# Fitting a nanobody to a fatty acid CoA ligase

A tyrosine on a loop stands out at this site on long-chain-fatty-acid--CoA ligase from Pseudomonadota, offering a ring to lean against and a hydroxyl for hydrogen bonds. Strands and helices supply much of the remaining surface. The binder is a 118-residue nanobody. All structures and binding outcomes here are computed, and none is measured.

Target sequence: MQNKIELDVIEPESVSSLHGLFVERVRRSPDLGAYRYFDAPRNEWQALTWAQMAEQTARWQAALIGERLNPGDRVGIMLRNCPQWIMFDQAALSLGLVVVPLYTVDRPDSVAYITQDSGMRVLLIETREQWQALRGVAGHMETVQRFVSLDTFADESEPRLTSASTWLPTQAALQPEPSCDVHALATIMYTSGTTGKPKGVMLSHRNILANARRAQDFRCPSR

Starting nanobody: EVQLQASGGGLVQPGGSLRLSCAASGIDFEILEMSWYRQAPGKQREVVATIDPRGSTNYQDSVEGRFTISRDMAKNTVYLQMNSLKPEDTAVYFCNARLRSSMLVGYWGQGTQVTVSS

Computed backbone of the complex, before any changes:
């Protein structure tokens, strides 16, 4: 080590997956603050440490294991920036799943198209209002076996819909990631495309990890 | 190689305006989440504004209504229009780019100084 005591860089070559990077950060820095969130019942900001992020990710992992998916299956996230985005993302990656980001402003027709084009199995959404917008196209999202909402509510007309409060176990232990080929697909990021239909940009674990050294350096400047 | 080039800082009187620019190269701009951060002397670096790949924006409470983040996809550039500037807006401003699907990957530009004083 060349006197890098002020910069704790995880060598990208020392991990074989994006989840491997997360696990190593948790191991090195369990008590450091990772993410902040607003605790509405207490009307105050709270921080999640890396250890707490891992504990929460374990709950999402256990729920996803219950869906009996296979490595390479696609799962979607339609949330605003929040710690749950990361928890689900890491849980999915830990199981060899491929994450497909969607955005809260995406039109229902675009969401339906992306789910079919990607072959998405599980879709995580945030609010009852988002579900009301999507329910009219849910019949076109035939590959989806489960819709999960962060809001707690029910829709008896859609048996695939559940709330995170019901779907997640109270607690779980994070299971080890199976062996991962660094060249395996990690995410498909859809763009607007030149033809008016969204196009998927495919990124492997290696594609994203190749930039991780510079990103860690930028985030933790040595000065 | 990813590079972020921030510019547009300067000295301005209270109530004045500035526009910061950050040009990105070496990466697909369409998939990036772009942010402006600032760091005042003796303070921690804090996020000021963010724009996601769909153009949706988020602002720190203290700047909402006064600052506007925007982008030009043809120039691979993100902007921060700062209006109604106050002395407490004095800081070094940094642009940041990250891939949303990776929690540990982000790129920083060099800072540009903004000074608001009478």
């Amino acid at each position: 080590m060349q006197n890098k005591i002020e910069l704790d860089v995880i060598e990208p070559e020392s991990v074989s997956s994006l989840h491997g990077l997360f696990v190593e950060r948790v191991r090195r820095s369990p008590d450091l603050g990772a993410y902040r969130y607003f605790d509405a019942p207490r009307n105050e900001w709270q921080a999640l440490t890396w250890a707490q992020m891992a504990e929460q990710t374990a709950r999402w992992q256990a729920a996803l294991i219950g869906e009996r998916l296979n490595p390479g299956d696609r799962v979607g996230i339609m949330l605003r920036n929040c710690p749950q985005w990361i928890m689900f993302d890491q849980a999915a990656l830990s199981l060899g799943l491929v994450v497909v980001p969607l955005y809260t402003v995406d039109r229902p027709d675009s969401v339906a198209y992306i789910t079919q084009d990607s072959g998405m199995r599980v879709l995580l959404i945030e609010t009852r209002e988002q579900w009301q917008a999507l329910r009219g196209v849910a019949g076109h999202m035939e590959t989806v076996q489960r819709f999960v909402s962060l809001d707690t509510f029910a829709d008896e007309s859609e048996p695939r819909l559940t709330s995170a409060s019901t779907w997640l176990p109270t607690q779980a232990a994070l299971q080890p990631e199976p062996s991962c080929d660094v060249h395996a697909l990690a995410t498909i990021m859809y763009t607007s495309g030149t033809t008016g239909k969204p196009k998927g940009v495919m990124l492997s674990h290696r594609n994203i990890l190749a930039n991780a050294r510079r990103a860690q350096d930028f985030r933790c400047p040595s000065r | 190689e990813v590079q972020l080039q921030a510019s547009g800082g300067g000295l301005v009187q209270p109530g004045g305006s500035l526009r910061l620019s950050c040009a990105a190269s070496g990466i697909d701009f369409e998939i990036l989440e772009m942010s402006w951060y600032r760091q005042a002397p003796g303070k921690q670096r804090e996020v000021v504004a963010t724009i996601d790949p769909r153009g949706s924006t988020n602002y720190q409470d203290s700047v909402e209504g006064r600052f506007t983040i925007s982008r030009d996809m043809a120039k691979n550039t993100v902007y921060l229009q700062m209006n109604s500037l106050k002395p407490e807006d004095t800081a070094v401003y940094f642009c940041n780019a990250r891939l949303r699907s990776s929690m540990l990957v982000g790129y920083w530009g060099q800072g540009t100084q903004v000074t608001v004083s009478s």

Numbering runs sequentially along each chain, without an antibody scheme. Of the nanobody's binding loops, CDR1 starts against the target's strands and CDR2 against that tyrosine, Tyr103, while CDR3 reaches across to the helices. Each design mutates the best nanobody so far, called the reference, and its mutations carry forward only if it becomes the new reference.

Design 1. Arg100Glu/Met103Pro changes CDR3. Binder Arg100 hydrogen-bonds to target Asn81 and the Leu79 backbone and lies against Trp85 and Tyr103, while binder Met103 touches target Phe22 and Gln90. Predicted binding strength for this variant seems far lower than for the reference. The nanobody cannot be placed reliably, so its new contacts are unknown. Charge reversal, a proline constraining the loop, or both could be responsible.

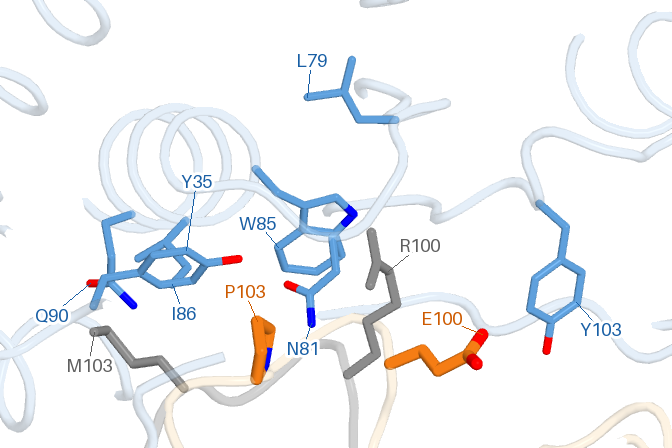
Arg100Glu/Met103Pro, with old side chains in gray, new ones in orange, and target residues including Asn81, Trp85 and Tyr103 in blue. Here and below, any dashes link polar atoms that lie close in one sampled model; the discussion ignores those that don't recur across predictions.

Design 2. Leu99Gly/Gly106Asp alters CDR3 where the leucine rests on target Ile208 and the glycine grazes target Arg214 and Ala215. With this pair, modelled binding comes out weaker than for the reference. Binder Gly99 has no lasting contact, and binder Asp106 meets target Ser222. Lost hydrophobic packing may outweigh hydrogen bonds gained elsewhere, although either mutation could carry the cost.

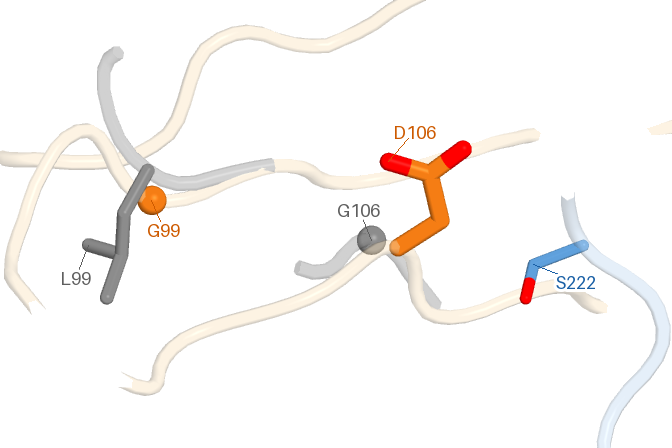
Leu99Gly/Gly106Asp with target Ser222, the old binder overlaid on the new pose.

Design 3. Arg54Trp/Gly106Ala replaces the same glycine and a CDR2 arginine that touches target Tyr103, forms a salt bridge with target Asp106 and hydrogen-bonds to the target's Tyr190 backbone. The pair, when placed in the reference, shifts predicted binding very unfavorably. Binder Trp54 keeps only the Tyr103 contact, binder Ala106 hardly reaches the target, and the nanobody shifts position. A plausible cause is that tryptophan cannot supply arginine's charge.

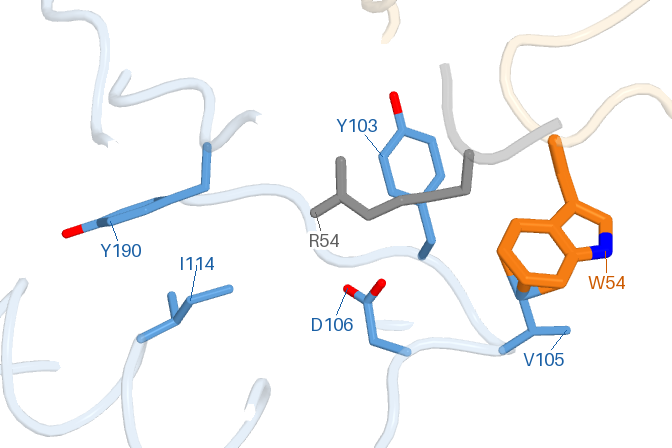
Arg54Trp beside target Tyr103, Asp106 and Tyr190.

Design 4. Arg100Pro/Met103Pro removes the CDR3 arginine bonded to target Leu79 and Asn81, along with the methionine on target Phe22 and Gln90. Computed binding after these mutations is much weaker. Binder Pro100 touches target Met189 and binder Pro103 touches target Ile86, but the arginine's hydrogen bonds are gone. Proline cannot donate replacements and may also distort the loop.

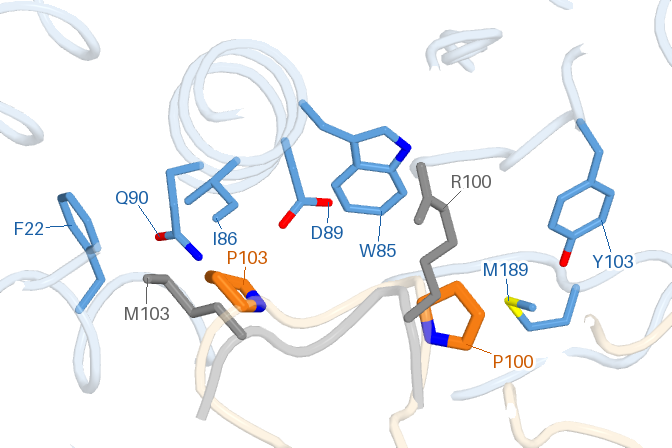
Arg100Pro/Met103Pro among target Trp85, Ile86, Tyr103 and Met189.

Design 5. Ile31Val trims a carbon from a CDR1 side chain lying on target strand residues Met189 and Leu203. Predicted binding strength for the variant seems higher than for the reference, so it becomes the new reference. The valine sits on target Met189 and Val201, while binder Leu99 takes up target Leu203 and binder Tyr107 gains a hydrogen bond to the target's Asn211 backbone. The smaller residue may let its neighbors settle more closely in this sequence context.

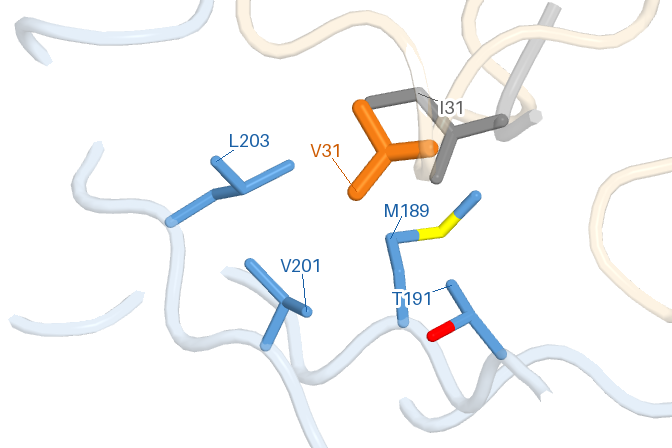
Ile31Val against target Met189, Val201 and Leu203.

Design 6. Glu30Ile/Asp52Glu spans CDR1 and CDR2. Binder Glu30 now forms a salt bridge with target Lys199, hydrogen-bonds to Thr191 and touches Val201, and binder Asp52 rests on target Tyr103. With both mutations, predicted binding comes out far weaker than for the reference. The isoleucine retains only packing against Thr191, while the new glutamate still meets Tyr103. Losing the charge pair is a likely explanation, though the mutations are not tested separately.

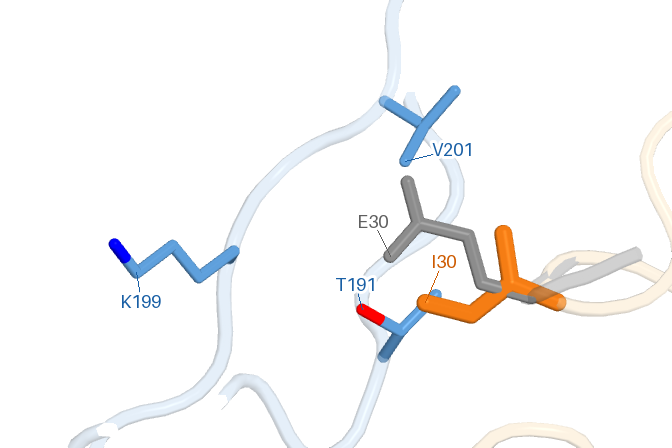
Glu30Ile near target Thr191, Lys199 and Val201.

Design 7. Ser102Asn enlarges a CDR3 serine that hydrogen-bonds to target helix residues Asp89 and Gln90. Placed in the reference, it shifts modelled binding sharply for the worse. The asparagine finds no stable partner. Both side chains are polar, so the amide is probably too long or differently angled for the bonds the hydroxyl makes.

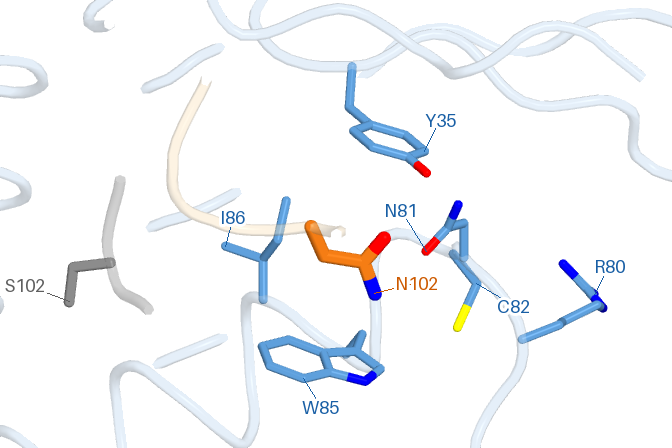
Ser102Asn with target Asn81, Trp85 and Ile86, the old binder overlaid on the new pose.

Design 8. Ser101Phe puts a ring where a CDR3 serine only brushes target Trp85, Asp89 and Ile208. Predicted binding after this mutation is much weaker. The phenylalanine contacts target Trp85, Pro101, Thr187, Met189, Leu203 and Ile208, yet binder Leu99 loses Leu203 and binder Arg100 loses Trp85. The ring seems to crowd its neighbors off their partners, so more contact at one position need not improve the whole interface.

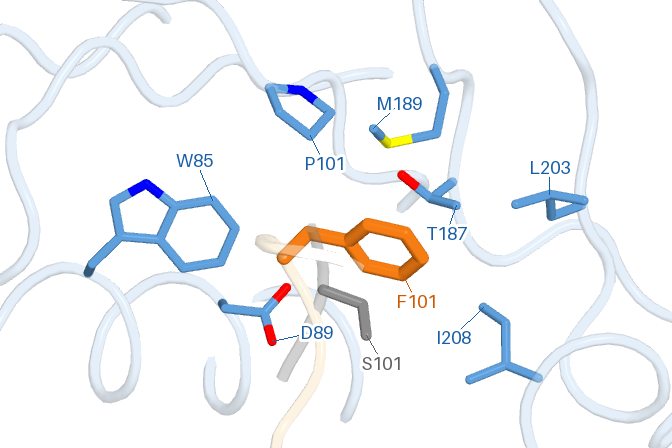
Ser101Phe among target Trp85, Met189, Leu203 and Ile208.

Design 9. Pro53Asp/Ser102Ala changes a CDR2 proline that touches target Tyr103 and Thr191 and shares a backbone hydrogen bond with Ser192, plus the serine bonded to target Asp89 and Gln90. Computed binding strength for this variant seems far lower than for the reference. In a shifted pose, the aspartate hydrogen-bonds to target Tyr103 and the alanine meets target Ile208. These contacts apparently fail to replace the hydrogen bonds lost at both positions.

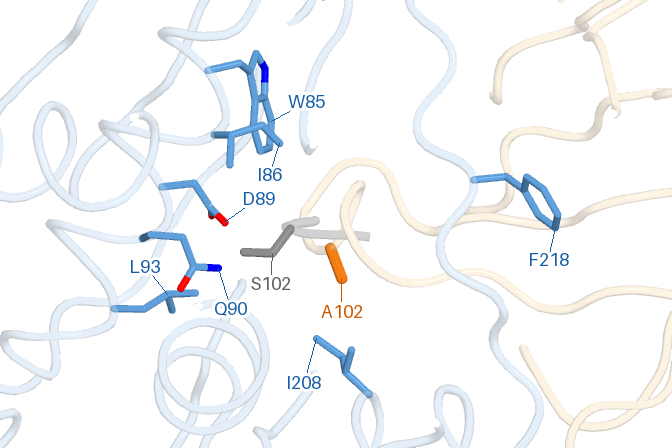
Ser102Ala with target Asp89, Gln90 and Ile208.

Design 10. Gly26Trp adds bulk to a CDR1 position that just skims target Asn211. With this mutation, predicted binding comes out about equal to the reference, and the glycine stays. The tryptophan lies against Asn211, suggesting a spot with room for a ring but little hydrophobic surface to reward it.

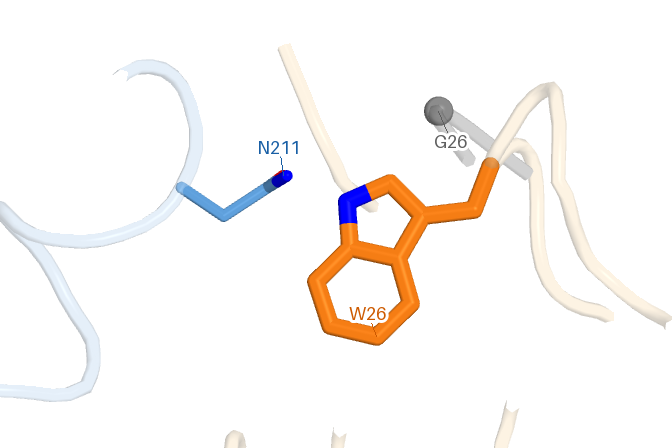
Gly26Trp beside target Asn211.

Design 11. Asp52Leu/Met103Phe replaces the CDR2 aspartate on target Tyr103 and the CDR3 methionine, which now touches target Phe218. The pair, when placed in the reference, shifts predicted binding favorably, and both mutations carry forward. The leucine stays on Tyr103, which also gains a hydrogen bond from binder Glu33. The phenylalanine nestles among target Leu21, Phe22, Trp50, Ile86 and Phe218, with its backbone bonded to Tyr35. Both plausibly suit their nonpolar partners, but this comparison cannot divide the credit.

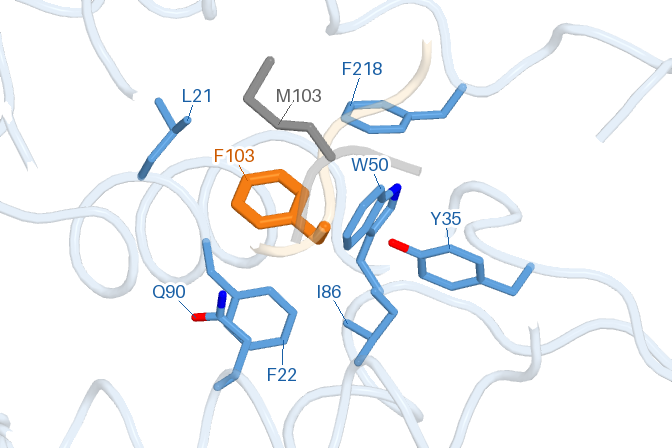
Met103Phe among target Leu21, Phe22, Trp50, Ile86 and Phe218.

Design 12. Val31Ile/Tyr107Asp changes the CDR1 valine on target Met189 and Val201, and a CDR3 tyrosine that bonds to the target's Asn211 backbone and lies along Arg214 and Ala215. Modelled binding after these mutations is weaker. The isoleucine adds target Leu203, while the aspartate trades the tyrosine's contacts for a salt bridge with Arg214. That bridge may be worth less than the ring's packing and hydrogen bond together.

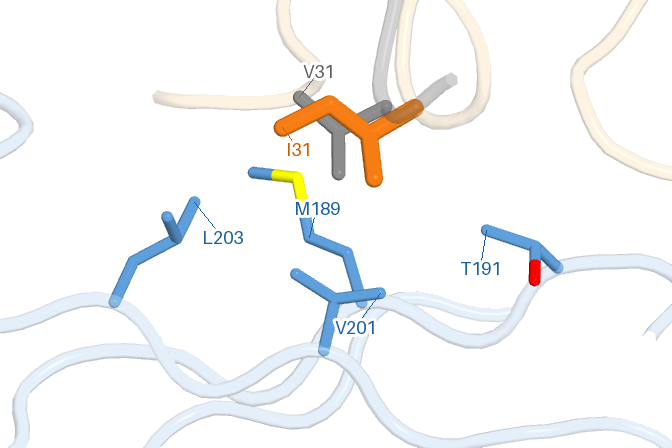
Val31Ile with target Met189, Val201 and Leu203.

Design 13. Val31Ile alone restores the starting residue where the valine touches target Met189 and Val201. Predicted binding strength for this variant seems level with the reference, which keeps valine. The isoleucine again reaches target Leu203. This points to Tyr107Asp as the liability in design 12, and suggests that valine's earlier advantage depends on the surrounding sequence.

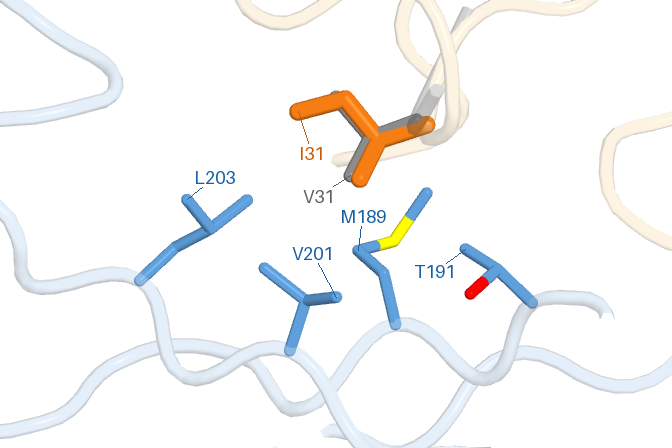
Val31Ile beside target Met189, Thr191, Val201 and Leu203.

Design 14. Glu30Trp/Arg100Met removes the CDR1 glutamate paired with target Lys199 and the CDR3 arginine bonded to target Leu79, Arg80 and Asn81. With these mutations, computed binding comes out far weaker than for the reference. The tryptophan scarcely meets target Thr191 and Val201, and the methionine lies on target Pro101, Tyr103 and Met189. Hydrophobic bulk appears a poor substitute for polar bonds at one or both positions.

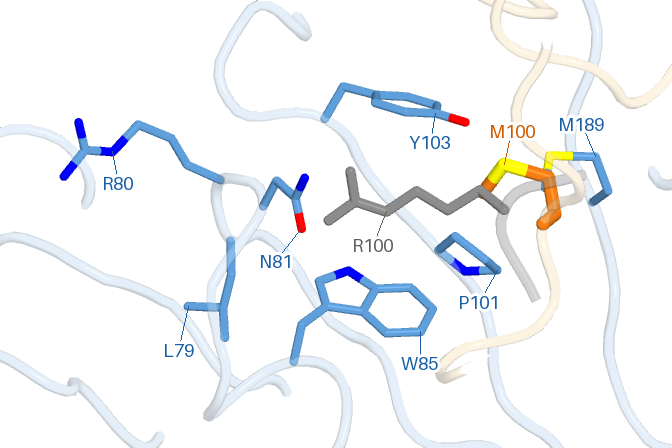
Arg100Met near target Leu79, Asn81, Pro101, Tyr103 and Met189.

Design 15. Ser101Glu brings a charge to the CDR3 position whose serine now hydrogen-bonds to target Thr187. Placed in the reference, it shifts predicted binding unfavorably. The glutamate bonds to target Tyr35 and touches Asn81, Trp85 and Ile86. Meanwhile, binder Arg100 exchanges its bond to target Leu79 for a salt bridge with Asp89, and binder Glu33 loses target Tyr103. As with phenylalanine, a larger residue here seems to disturb the contacts around it.

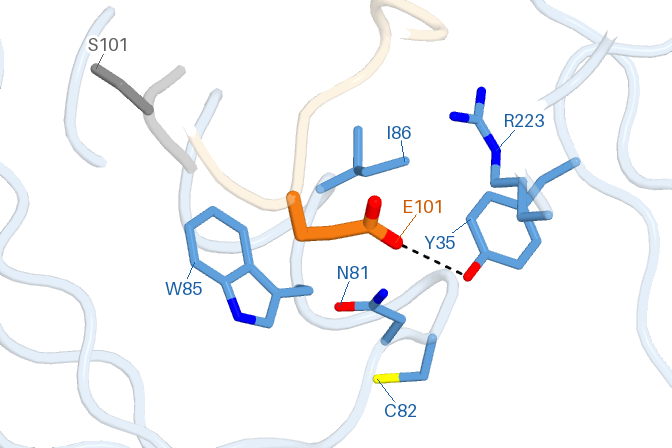
Ser101Glu with target Tyr35, Asn81, Trp85 and Ile86, the old binder overlaid on the new pose.

Design 16. Phe103Ala strips away the CDR3 ring that contacts target Leu21, Phe22, Trp50, Ile86 and Phe218. Predicted binding after this mutation is about the same, and the reference keeps phenylalanine. The alanine makes only glancing contact, so the contacts do not readily explain the result. Gains by binder Arg100 and Ser102 may compensate. The ring looks dispensable, hinting that Asp52Leu matters in design 11.

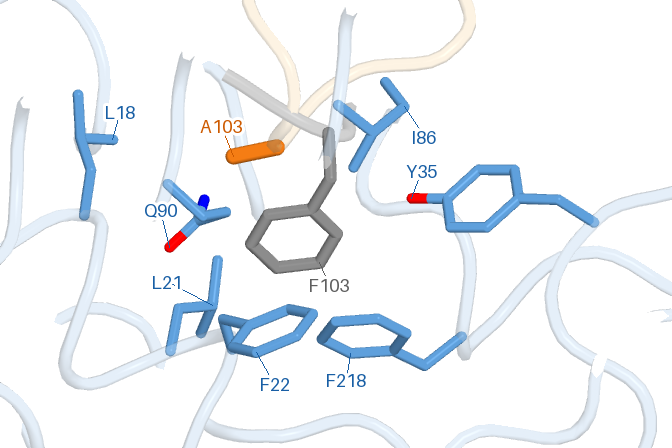
Phe103Ala among target Leu21, Phe22, Ile86 and Phe218.

Design 17. Pro53Leu/Ser101Ala changes the CDR2 proline on target Tyr103 and the CDR3 serine bonded to target Thr187. Predicted binding strength for this variant seems higher than for the reference, and both mutations are kept. The leucine spans target Tyr103, Met189 and Thr191, and the alanine rests on target Ile208. Either may help, leucine by covering more surface and alanine by adding nonpolar contact without crowding.

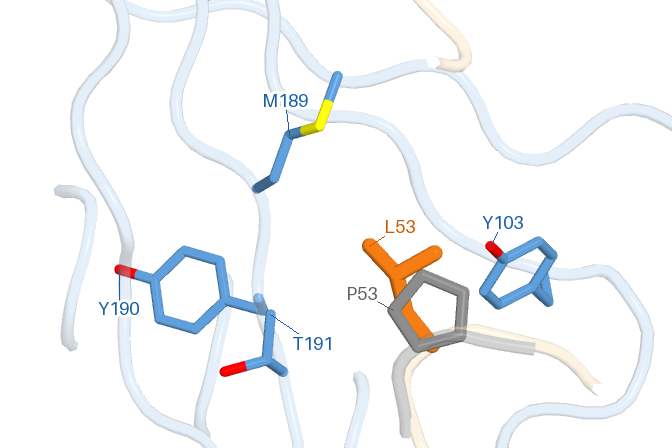
Pro53Leu against target Tyr103, Met189 and Thr191.

The best design overall is design 17, which carries Ile31Val/Asp52Leu/Pro53Leu/Ser101Ala/Met103Phe. It is predicted to bind far better than the starting nanobody, and its interface is modelled with confidence.

Final nanobody: EVQLQASGGGLVQPGGSLRLSCAASGIDFEVLEMSWYRQAPGKQREVVATILLRGSTNYQDSVEGRFTISRDMAKNTVYLQMNSLKPEDTAVYFCNARLRASFLVGYWGQGTQVTVSS

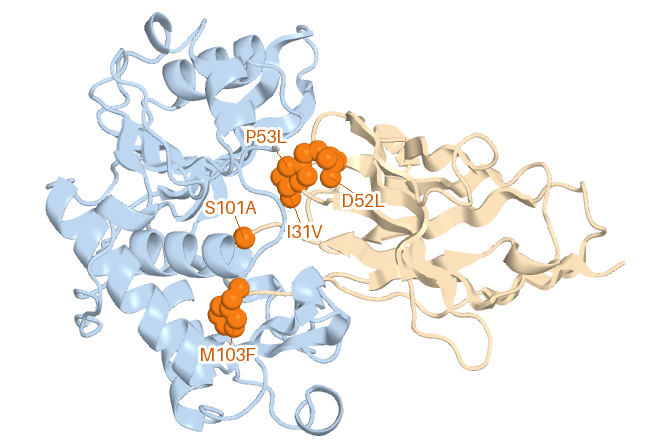
The final complex, with the target in pale blue, the binder in pale orange and side chains that differ from the start as orange spheres.

What does this target want from a binder? The predictions favor keeping charged anchors: binder Glu30 at target Lys199, binder Arg54 at target Asp106, and binder Arg100 at the target's Leu79 backbone, Trp85 and Tyr103. Every design replacing one fares much worse, though always alongside another mutation. They also favor serine at binder position 102, facing target Gln90, and tyrosine at binder position 107, along target Asn211.

Between these polar contacts, the predictions favor modest aliphatic side chains on the binder: valine or isoleucine at 31 against the target's strands, leucines at 52 and 53 around target Tyr103, and leucine at 99 and alanine at 101 against target Ile208. The support for those leucines and the alanine comes from paired mutations. Large rings at binder positions 26 and 103 are tolerated without a clear benefit of their own. The changes to avoid, on this evidence, are bulky or acidic residues at binder position 101, asparagine at 102, paired substitutions that put proline into CDR3, and trading a charged anchor for hydrophobic bulk.